Nanobody recognition of a bacterial N-acetyltransferase domain

An asparagine in a surface loop marked the spot where all three binding loops of a nanobody, CDR1, CDR2 and CDR3, met their target, an N-acetyltransferase domain-containing protein from Gammaproteobacteria. None of these binders was made or assayed; structures and binding effects alike are predictions.

Target sequence: MKAIDLPDGLGLRMETASDRPFISSLFHQVRSHFYLAEQESDYIHQVIDHQLELQTQGYGNQAPNAVSMIILKTGTPIGRIVLDFGNNIAHLLDIALIQEVRNKGYGTSVIQAIQHVAQKQMLPVGLSVEHQNPTAKSLYQTLGFRPVERTATHDFMMWYPIPC

Starting nanobody: EVQLVESGGGLVQAGESLRLSCAASGSISRFLLLGWYRQPPGKQREGVAAILRGDIIVYAESVKGRFAISKANAKNTVYLQMNSLRPEDTAVYYCKVGDDRPAYWGQGTQVTVSS

A model of the two together, with the target as the first chain:
Amino acid sequence: MKAIDLPDGLGLRMETASDRPFISSLFHQVRSHFYLAEQESDYIHQVIDHQLELQTQGYGNQAPNAVSMIILKTGTPIGRIVLDFGNNIAHLLDIALIQEVRNKGYGTSVIQAIQHVAQKQMLPVGLSVEHQNPTAKSLYQTLGFRPVERTATHDFMMWYPIPC
Amino acid sequence: EVQLVESGGGLVQAGESLRLSCAASGSISRFLLLGWYRQPPGKQREGVAAILRGDIIVYAESVKGRFAISKANAKNTVYLQMNSLRPEDTAVYYCKVGDDRPAYWGQGTQVTVSS
Repeated sequence: MKAIDLPDGLGLRMETASDRPFISSLFHQVRSHFYLAEQESDYIHQVIDHQLELQTQGYGNQAPNAVSMIILKTGTPIGRIVLDFGNNIAHLLDIALIQEVRNKGYGTSVIQAIQHVAQKQMLPVGLSVEHQNPTAKSLYQTLGFRPVERTATHDFMMWYPIPC
Repeated sequence: EVQLVESGGGLVQAGESLRLSCAASGSISRFLLLGWYRQPPGKQREGVAAILRGDIIVYAESVKGRFAISKANAKNTVYLQMNSLRPEDTAVYYCKVGDDRPAYWGQGTQVTVSS
């Protein structure tokens, strides 16, 4: 049995209760565009906090065996990933990095490590990306994910391990 | 339905070790998640260690290097070896197993670490 190996001082660990302030901050950073709306800042803050609560509850109902992990760079939290290793698909349910470290290849390295683990088990990797997030979609396409299903708000993308 | 029974908890001094066992009523080899979680007094339940897809191990940062999760498929048992225990490790420890269906939880075993 083996840990997920990551390059360049990157690491993964299970999320704990003490990570809640970091995760909340990360959630707000990813949703910073909500503050462009003509609404009070306190209201927007509450909307984003509610979305975090809904995401947490949704995983509990639909992916009860998902594991939330903190992405580290040299021991410092830089992001979060939520994984559900299913029977037929590894689901990457969420991945986010703090703004300061984006576009440095860290997201690529984390996803590639998941693909490597999935390859050893001949397990496809699936994820959903919002239609209005072309940067993430482009990254996933570069990593070999392809759209296989489209909903009103998201594309579902799949990466398949190489046979043999 | 799977039944889980945790054992091995107790009262120990800081620096000592305990080994927790989680005996399952059926085969554990099919489960996609085998894990240990804990609920400290007055706090929410949190993850401690997990085996994913029978092979991938993850830990909470506070327990890395001190705790070790393992399993014995032949005994339908998941283990948590807890070394160098600290008062902060005091909690009810729960075993969790899961597949594509809803997860199953044990009833918990108390671990108390006195200074």

Numbering runs sequentially along each chain and follows no antibody scheme. Besides that asparagine, Asn87, the target offered a polar loop at Pro64 and Asn65, its N-terminal backbone, and a hydrophobic surface including Met14, Met69, Phe85 and Val117. Each mutant was built on the best design so far, the current lead, and compared with it.

1. The first mutant had tyrosine in place of Ile51, a CDR2 residue resting against target Met1, and leucine in place of Lys96, a CDR3 residue hydrogen-bonded to the backbone of target Pro64. It was a far poorer predicted binder than the starting design. No reliable binding mode emerged. Leucine cannot donate lysine's side-chain hydrogen bond, though the bulky tyrosine may also have been at fault.

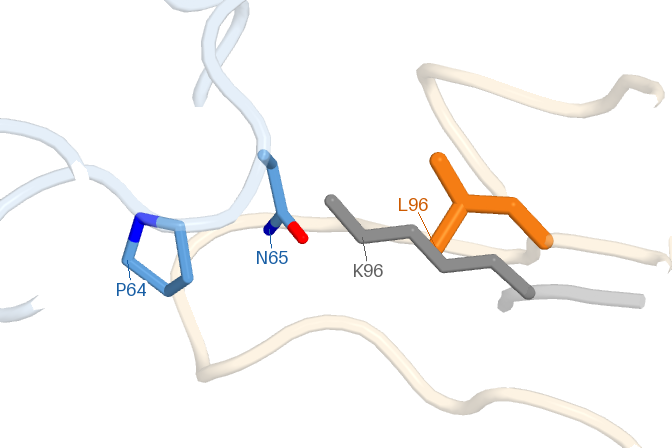
Leucine in place of Lys96 near target Pro64 and Asn65, with the old side chain gray, the new one orange and target residues blue. Throughout, dashed lines are the polar contacts of just the one model drawn; the text follows the consensus of the predictions, so the two can differ.

2. Phenylalanine in place of Asp55, whose CDR2 backbone paired with that of target Lys2, came with asparagine in place of Asp100, which bonded from CDR3 to the backbone of target Asn87. Predicted affinity was lower. Phe55 kept the pairing and reached target Val117 and Gln121, but binder Arg53 lost its hold on Gln121, and Asn100 only grazed the target. The ring may have displaced a useful arginine contact while the amide loosened CDR3.

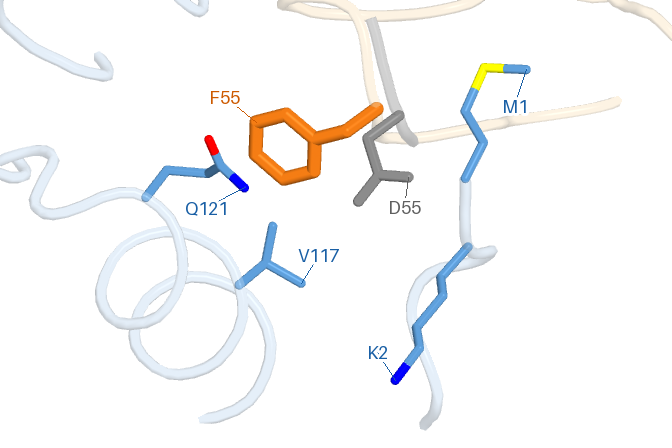
Phenylalanine in place of Asp55, with target Met1, Lys2, Val117 and Gln121.

3. Methionine was put in place of Ile57, which lay against target Met1 and paired its CDR2 backbone with target Lys2. In CDR3, tyrosine went in place of Lys96, the partner of target Pro64, and glutamine in place of Val97, which brushed target Asn65. Together they were predicted to diminish binding greatly. The complex could not be modelled with confidence, leaving the blame unassigned.

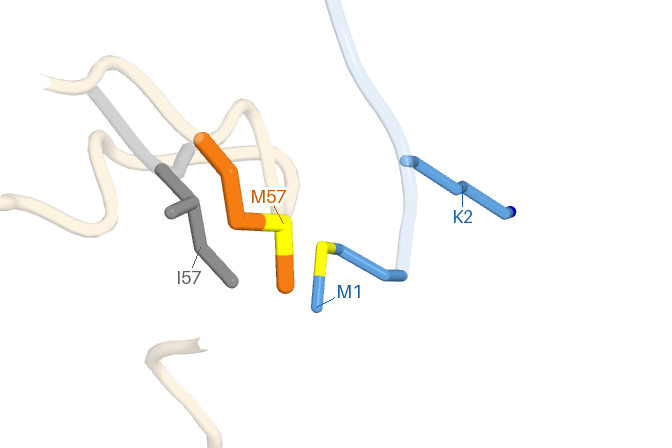
Methionine in place of Ile57, beside target Met1 and Lys2.

4. This mutant carried lysine in place of Ile57, next to target Met1 and Lys2, and arginine in place of Val97, at the fringe of target Asn65. Predicted affinity was much lower, and no dependable pose was found. Long cationic chains may have been ill suited to positions that had held branched hydrophobic ones.

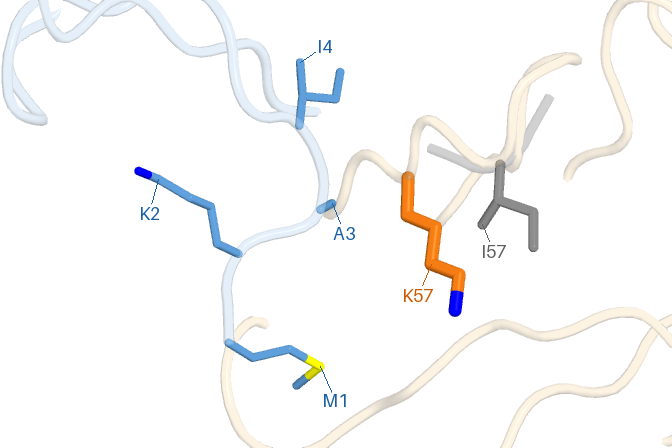
Lysine in place of Ile57, along target residues Met1 to Ile4.

5. Isoleucine in place of Leu52 and serine in place of Arg53 altered CDR2, and aspartate in place of Gly98 altered CDR3. On the target, the leucine had touched Val67 and Phe85, and the glycine had skimmed Asn65. The arginine had lain across target Phe85, Gln121 and Leu123, bonding to Gln121 and the backbone of Gly86 and Asn87. The result was a far poorer predicted binder with no settled orientation. Serine's inability to span the target's loop and helix was a plausible cause, though not an isolated one.

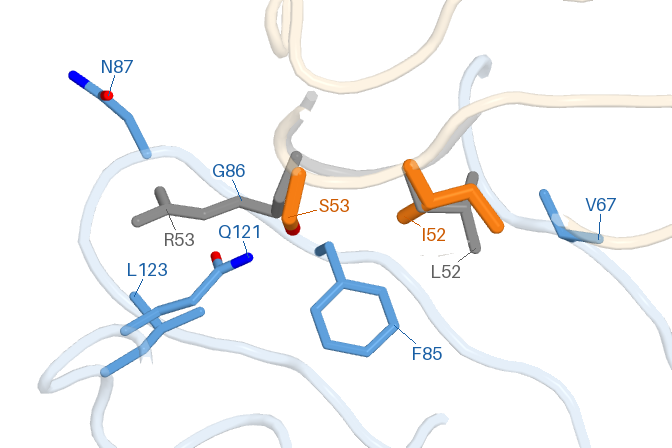
Serine in place of Arg53 and isoleucine in place of Leu52, laid onto the earlier pose near target Val67, Phe85, Asn87 and Gln121.

6. Proline went in place of Leu32, the CDR1 contact with target Gly86 and Asn87, and in place of Ile56, which CDR2 lodged among target Ile4, Phe85 and Val117. Predicted affinity fell sharply. The nanobody took a different pose, with Pro32 grazing target Ser41 and Pro56 making no lasting contact. Proline restricts the backbone and may have distorted either loop.

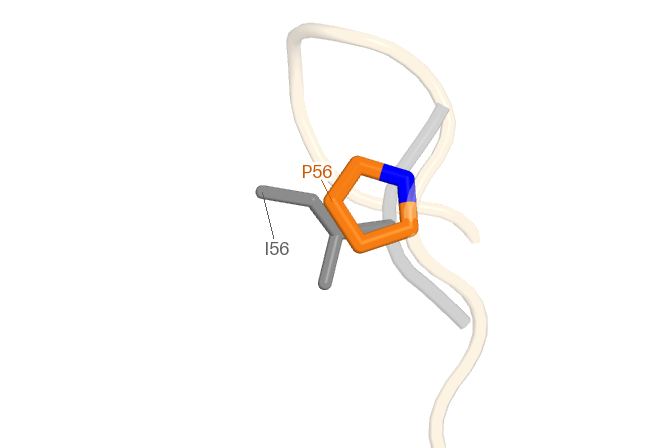
Proline in place of Ile56, with the old binder laid onto the new pose and no target residue near enough to draw.

7. Asparagine was tried in place of Leu32, against target Gly86 and Asn87, and in place of Tyr59, whose CDR2 backbone paired with target Met14. This mutant was a better predicted binder and became the current lead, carrying both replacements forward. Asn32 lay against target Phe85 and Gly86 and hydrogen-bonded to Asn87, while Asn59 preserved the backbone pairing. The gain probably came from giving the target's amide a polar partner, although neither replacement was tried alone.

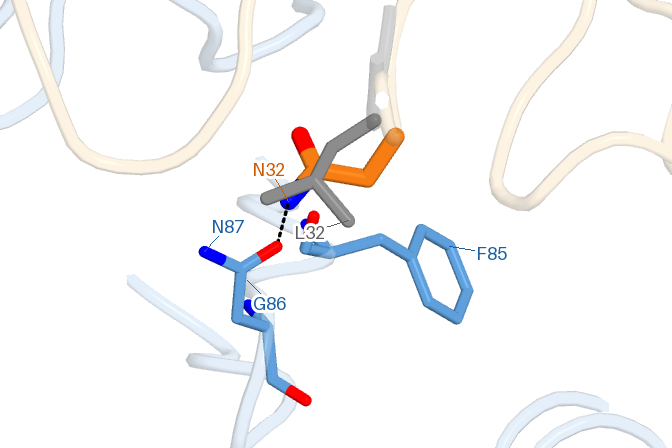
Asparagine in place of Leu32, with target Phe85, Gly86 and Asn87.

8. Aspartate in place of Ile51, which touched target Met1, was combined with valine in place of Ala103, a CDR3 residue just reaching target Asn65. Predicted affinity was essentially unchanged, and the current lead stayed. Asp51 had no steady partner, and binder Asp55 and Ile57 lost their backbone bonds to target Lys2. New contacts may have compensated, including Val103 with target Pro64 and binder Leu52 with target Leu83.

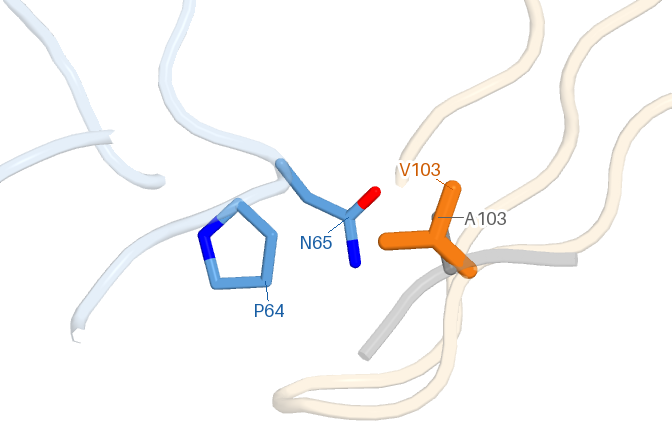
Valine in place of Ala103, near target Pro64 and Asn65.

9. Isoleucine went in place of Ala50, a CDR2 contact with target Met14, and alanine in place of Asp100, which now bonded to both the backbone and side chain of target Asn87. The pair was predicted to diminish binding severely. No trustworthy complex was obtained, so crowding at the methionine and loss of the aspartate's hydrogen bonds both remained possible causes.

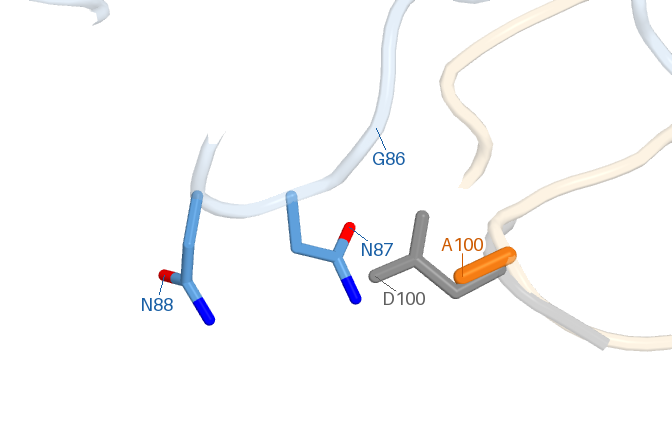
Alanine in place of Asp100, with target Gly86, Asn87 and Asn88.

10. The replacements were leucine in place of Ile57, beside target Met1 and Lys2; serine in place of Val58, which covered target Met14 and Met69; and proline in place of Gly98, near target Asn65. Predicted affinity was far lower, and the pose was uncertain. Serine would cover methionines poorly and proline could have bent CDR3, but even the modest change to leucine could not be cleared.

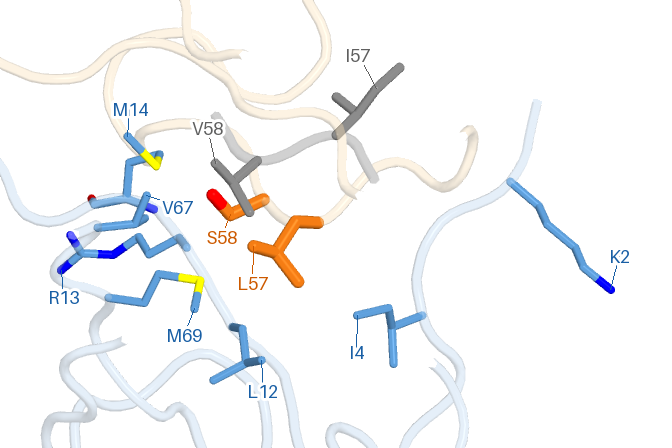
Serine in place of Val58 and leucine in place of Ile57, with target residues including Lys2, Met14 and Met69.

11. Tyrosine was placed at two sites: in place of Asn32, which met target Phe85, Gly86 and Asn87, and in place of Asn59, paired with target Met14. Glycine went in place of Ala103, near target Asn65. This was a much poorer predicted binder. Tyr32 still bonded to target Asn87 but left Phe85, and binder Asp100 lost its bond to the Asn87 side chain. Tyr59 kept its pairing, and the Gly103 backbone bonded to target Asn65. A hydrogen bond from position 32 was apparently not enough, perhaps because the ring disturbed its neighbours.

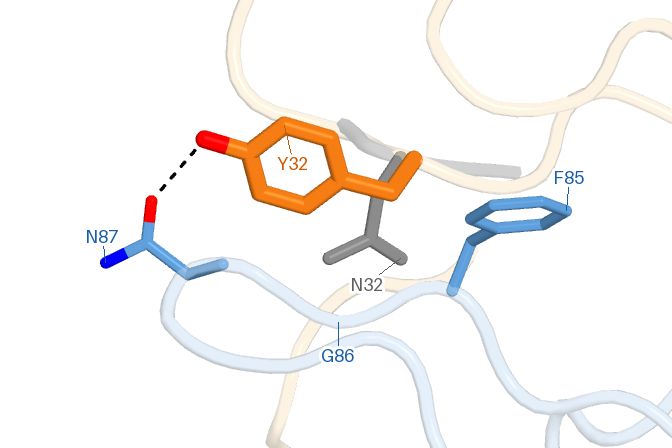
Tyrosine in place of Asn32, with target Phe85, Gly86 and Asn87.

12. Glycine in place of Asp55, the backbone partner of target Lys2, accompanied tyrosine in place of Gly98, at the edge of target Asn65. Predicted affinity dropped steeply. Gly55 only skimmed the target's N-terminus. Tyr98 settled against target Asn65, while binder Leu33 and Asp99 lost their contacts there and binder Lys96 switched from target Pro64 to Asn65. The ring may have disrupted this network, and glycine may have slackened CDR2.

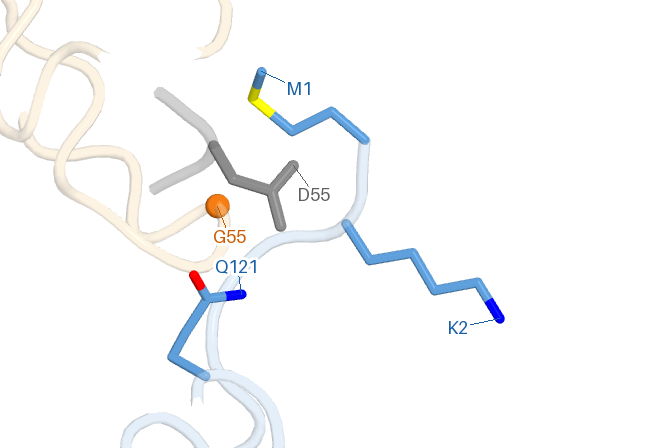
Glycine in place of Asp55, with target Met1, Lys2 and Gln121.

13. Leucine went in place of Val58, over target Met14 and Met69. In CDR3, threonine went in place of Asp99, whose backbone bonded to target Asn65, and glutamine in place of Pro102, which brushed target Pro64. The combination was predicted to boost binding greatly, and all three entered the current lead. Leu58 rested on target Met69, Thr99 touched and hydrogen-bonded to target Asn87, and the backbones of binder Asp100 and Gln102 engaged target Asn65. Binder Asn32 gained a bond to the backbone of target Gly86. Removing proline frees a backbone NH and may have helped CDR3 fit both target loops, but the individual contributions were not separated.

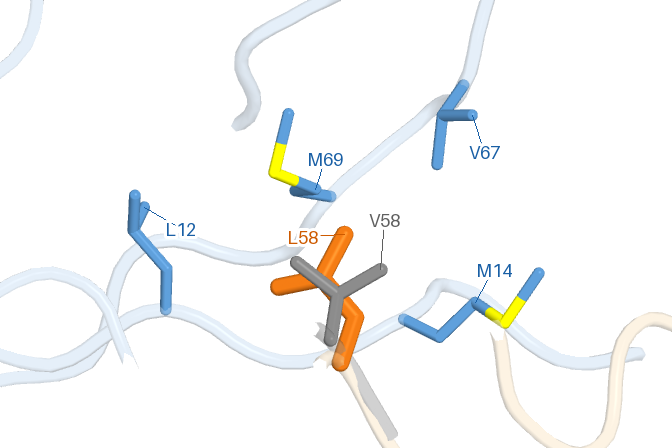
Leucine in place of Val58, among target Leu12, Met14, Val67 and Met69.

14. Arginine in place of Asn32 and valine in place of Asp100 changed partners of target Asn87, while isoleucine in place of Lys96 changed a partner of target Pro64. The mutant was a far poorer predicted binder and could not be placed reliably. Neither hydrophobic side chain could supply the former hydrogen bonds, and arginine may have been too long.

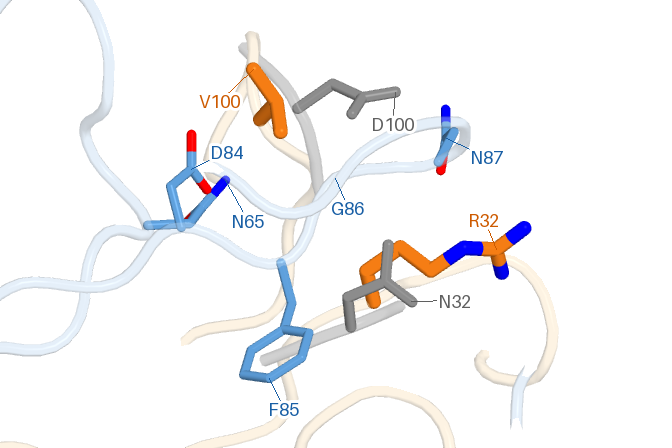
Valine in place of Asp100 and arginine in place of Asn32, with target Asn65 and Asp84 to Asn87.

15. Threonine in place of Ala50, against target Met14, was paired with valine in place of Ile56, against target Ile4 and Val117. Predicted binding was about the same, and neither was kept. Both new residues retained the old partners, suggesting that these contacts tolerated small changes in size.

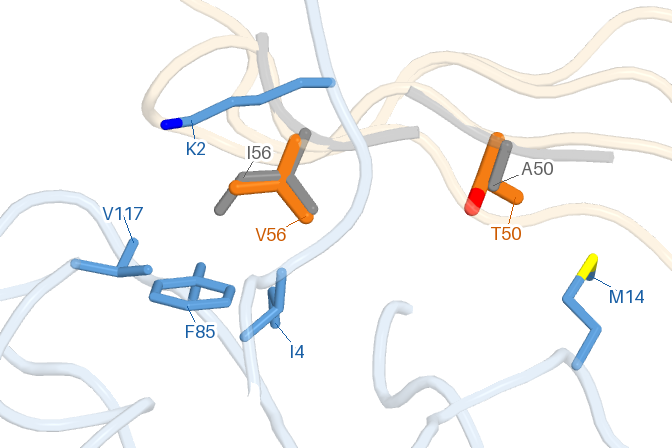
Valine in place of Ile56 and threonine in place of Ala50, with target Ile4, Met14, Phe85 and Val117.

16. Aspartate went in place of Gly54, whose CDR2 backbone bonded to target Gln121, and lysine in place of Arg101, the CDR3 partner of target Gln62. Predicted affinity was lower. Lys101 kept its bond, but Asp54 had no stable contact and binder Arg53 lost its bond to the backbone of target Asn87. The turn may have needed glycine's flexibility, and a new salt bridge from binder Asp55 to target Lys120 evidently did not compensate.

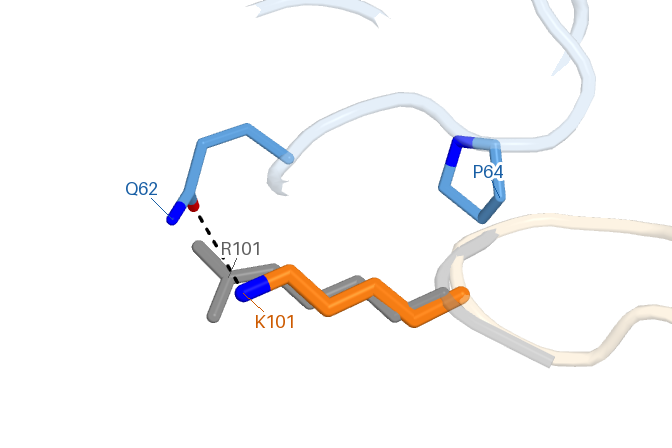
Lysine in place of Arg101, near target Gln62 and Pro64.

17. Leucine in place of Asn32 and aspartate in place of Thr99 returned partners of target Asn87 to their starting identities, alongside glycine in place of Ala103, which touched target Pro64. These were predicted to diminish binding markedly. Leu32 touched target Asn87 without a hydrogen bond, Asp99 went back to target Asn65, and Gly103 made only glancing contact. Binder Asp100 also lost bonds to both target asparagines, so the polar network had probably loosened as a whole.

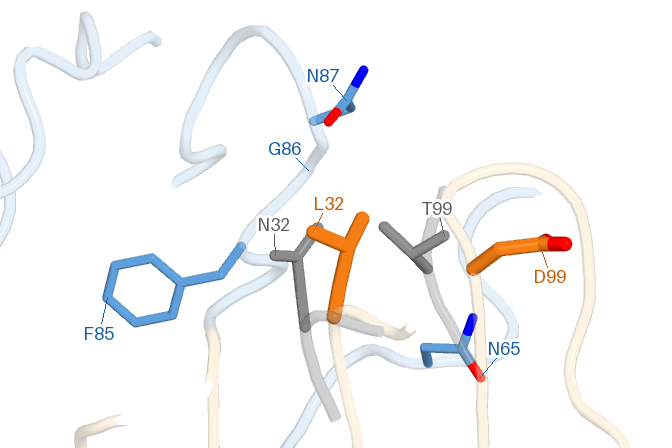
Leucine in place of Asn32 and aspartate in place of Thr99, with target Asn65, Phe85, Gly86 and Asn87.

The best design was mutant 13, carrying Asn32, Leu58, Asn59, Thr99 and Gln102. It was a far better predicted binder than the starting nanobody, with a confidently modelled interface.

Final sequence: EVQLVESGGGLVQAGESLRLSCAASGSISRFNLLGWYRQPPGKQREGVAAILRGDIILNAESVKGRFAISKANAKNTVYLQMNSLRPEDTAVYYCKVGTDRQAYWGQGTQVTVSS

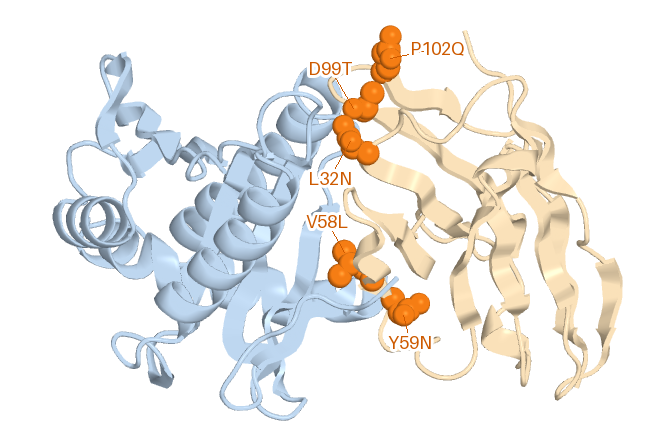
The final complex, with the target pale blue, the binder pale orange and side chains that differ from the start as orange spheres.

The predictions favored compact polar side chains around target Asn87: binder Asn32, Thr99 and Asp100. They also favored keeping the long Arg53 between that loop and target Gln121, with Gly54 beside it. At target Pro64 and Asn65, the preferred arrangement was binder Lys96 with a CDR3 backbone free to form hydrogen bonds. The target's hydrophobic surface was matched by aliphatic binder residues, namely alanine or threonine at 50, isoleucine or valine at 56, and leucine at 52 and 58, while binder Ile57 lay along the target's N-terminus.

The predictions disfavored every mutant that replaced binder Ile57, Lys96, Gly98 or Asp100, as well as those with new prolines or with glycine at 55 or 103. Because replacements always came in groups, these preferences apply most securely to the combinations tried.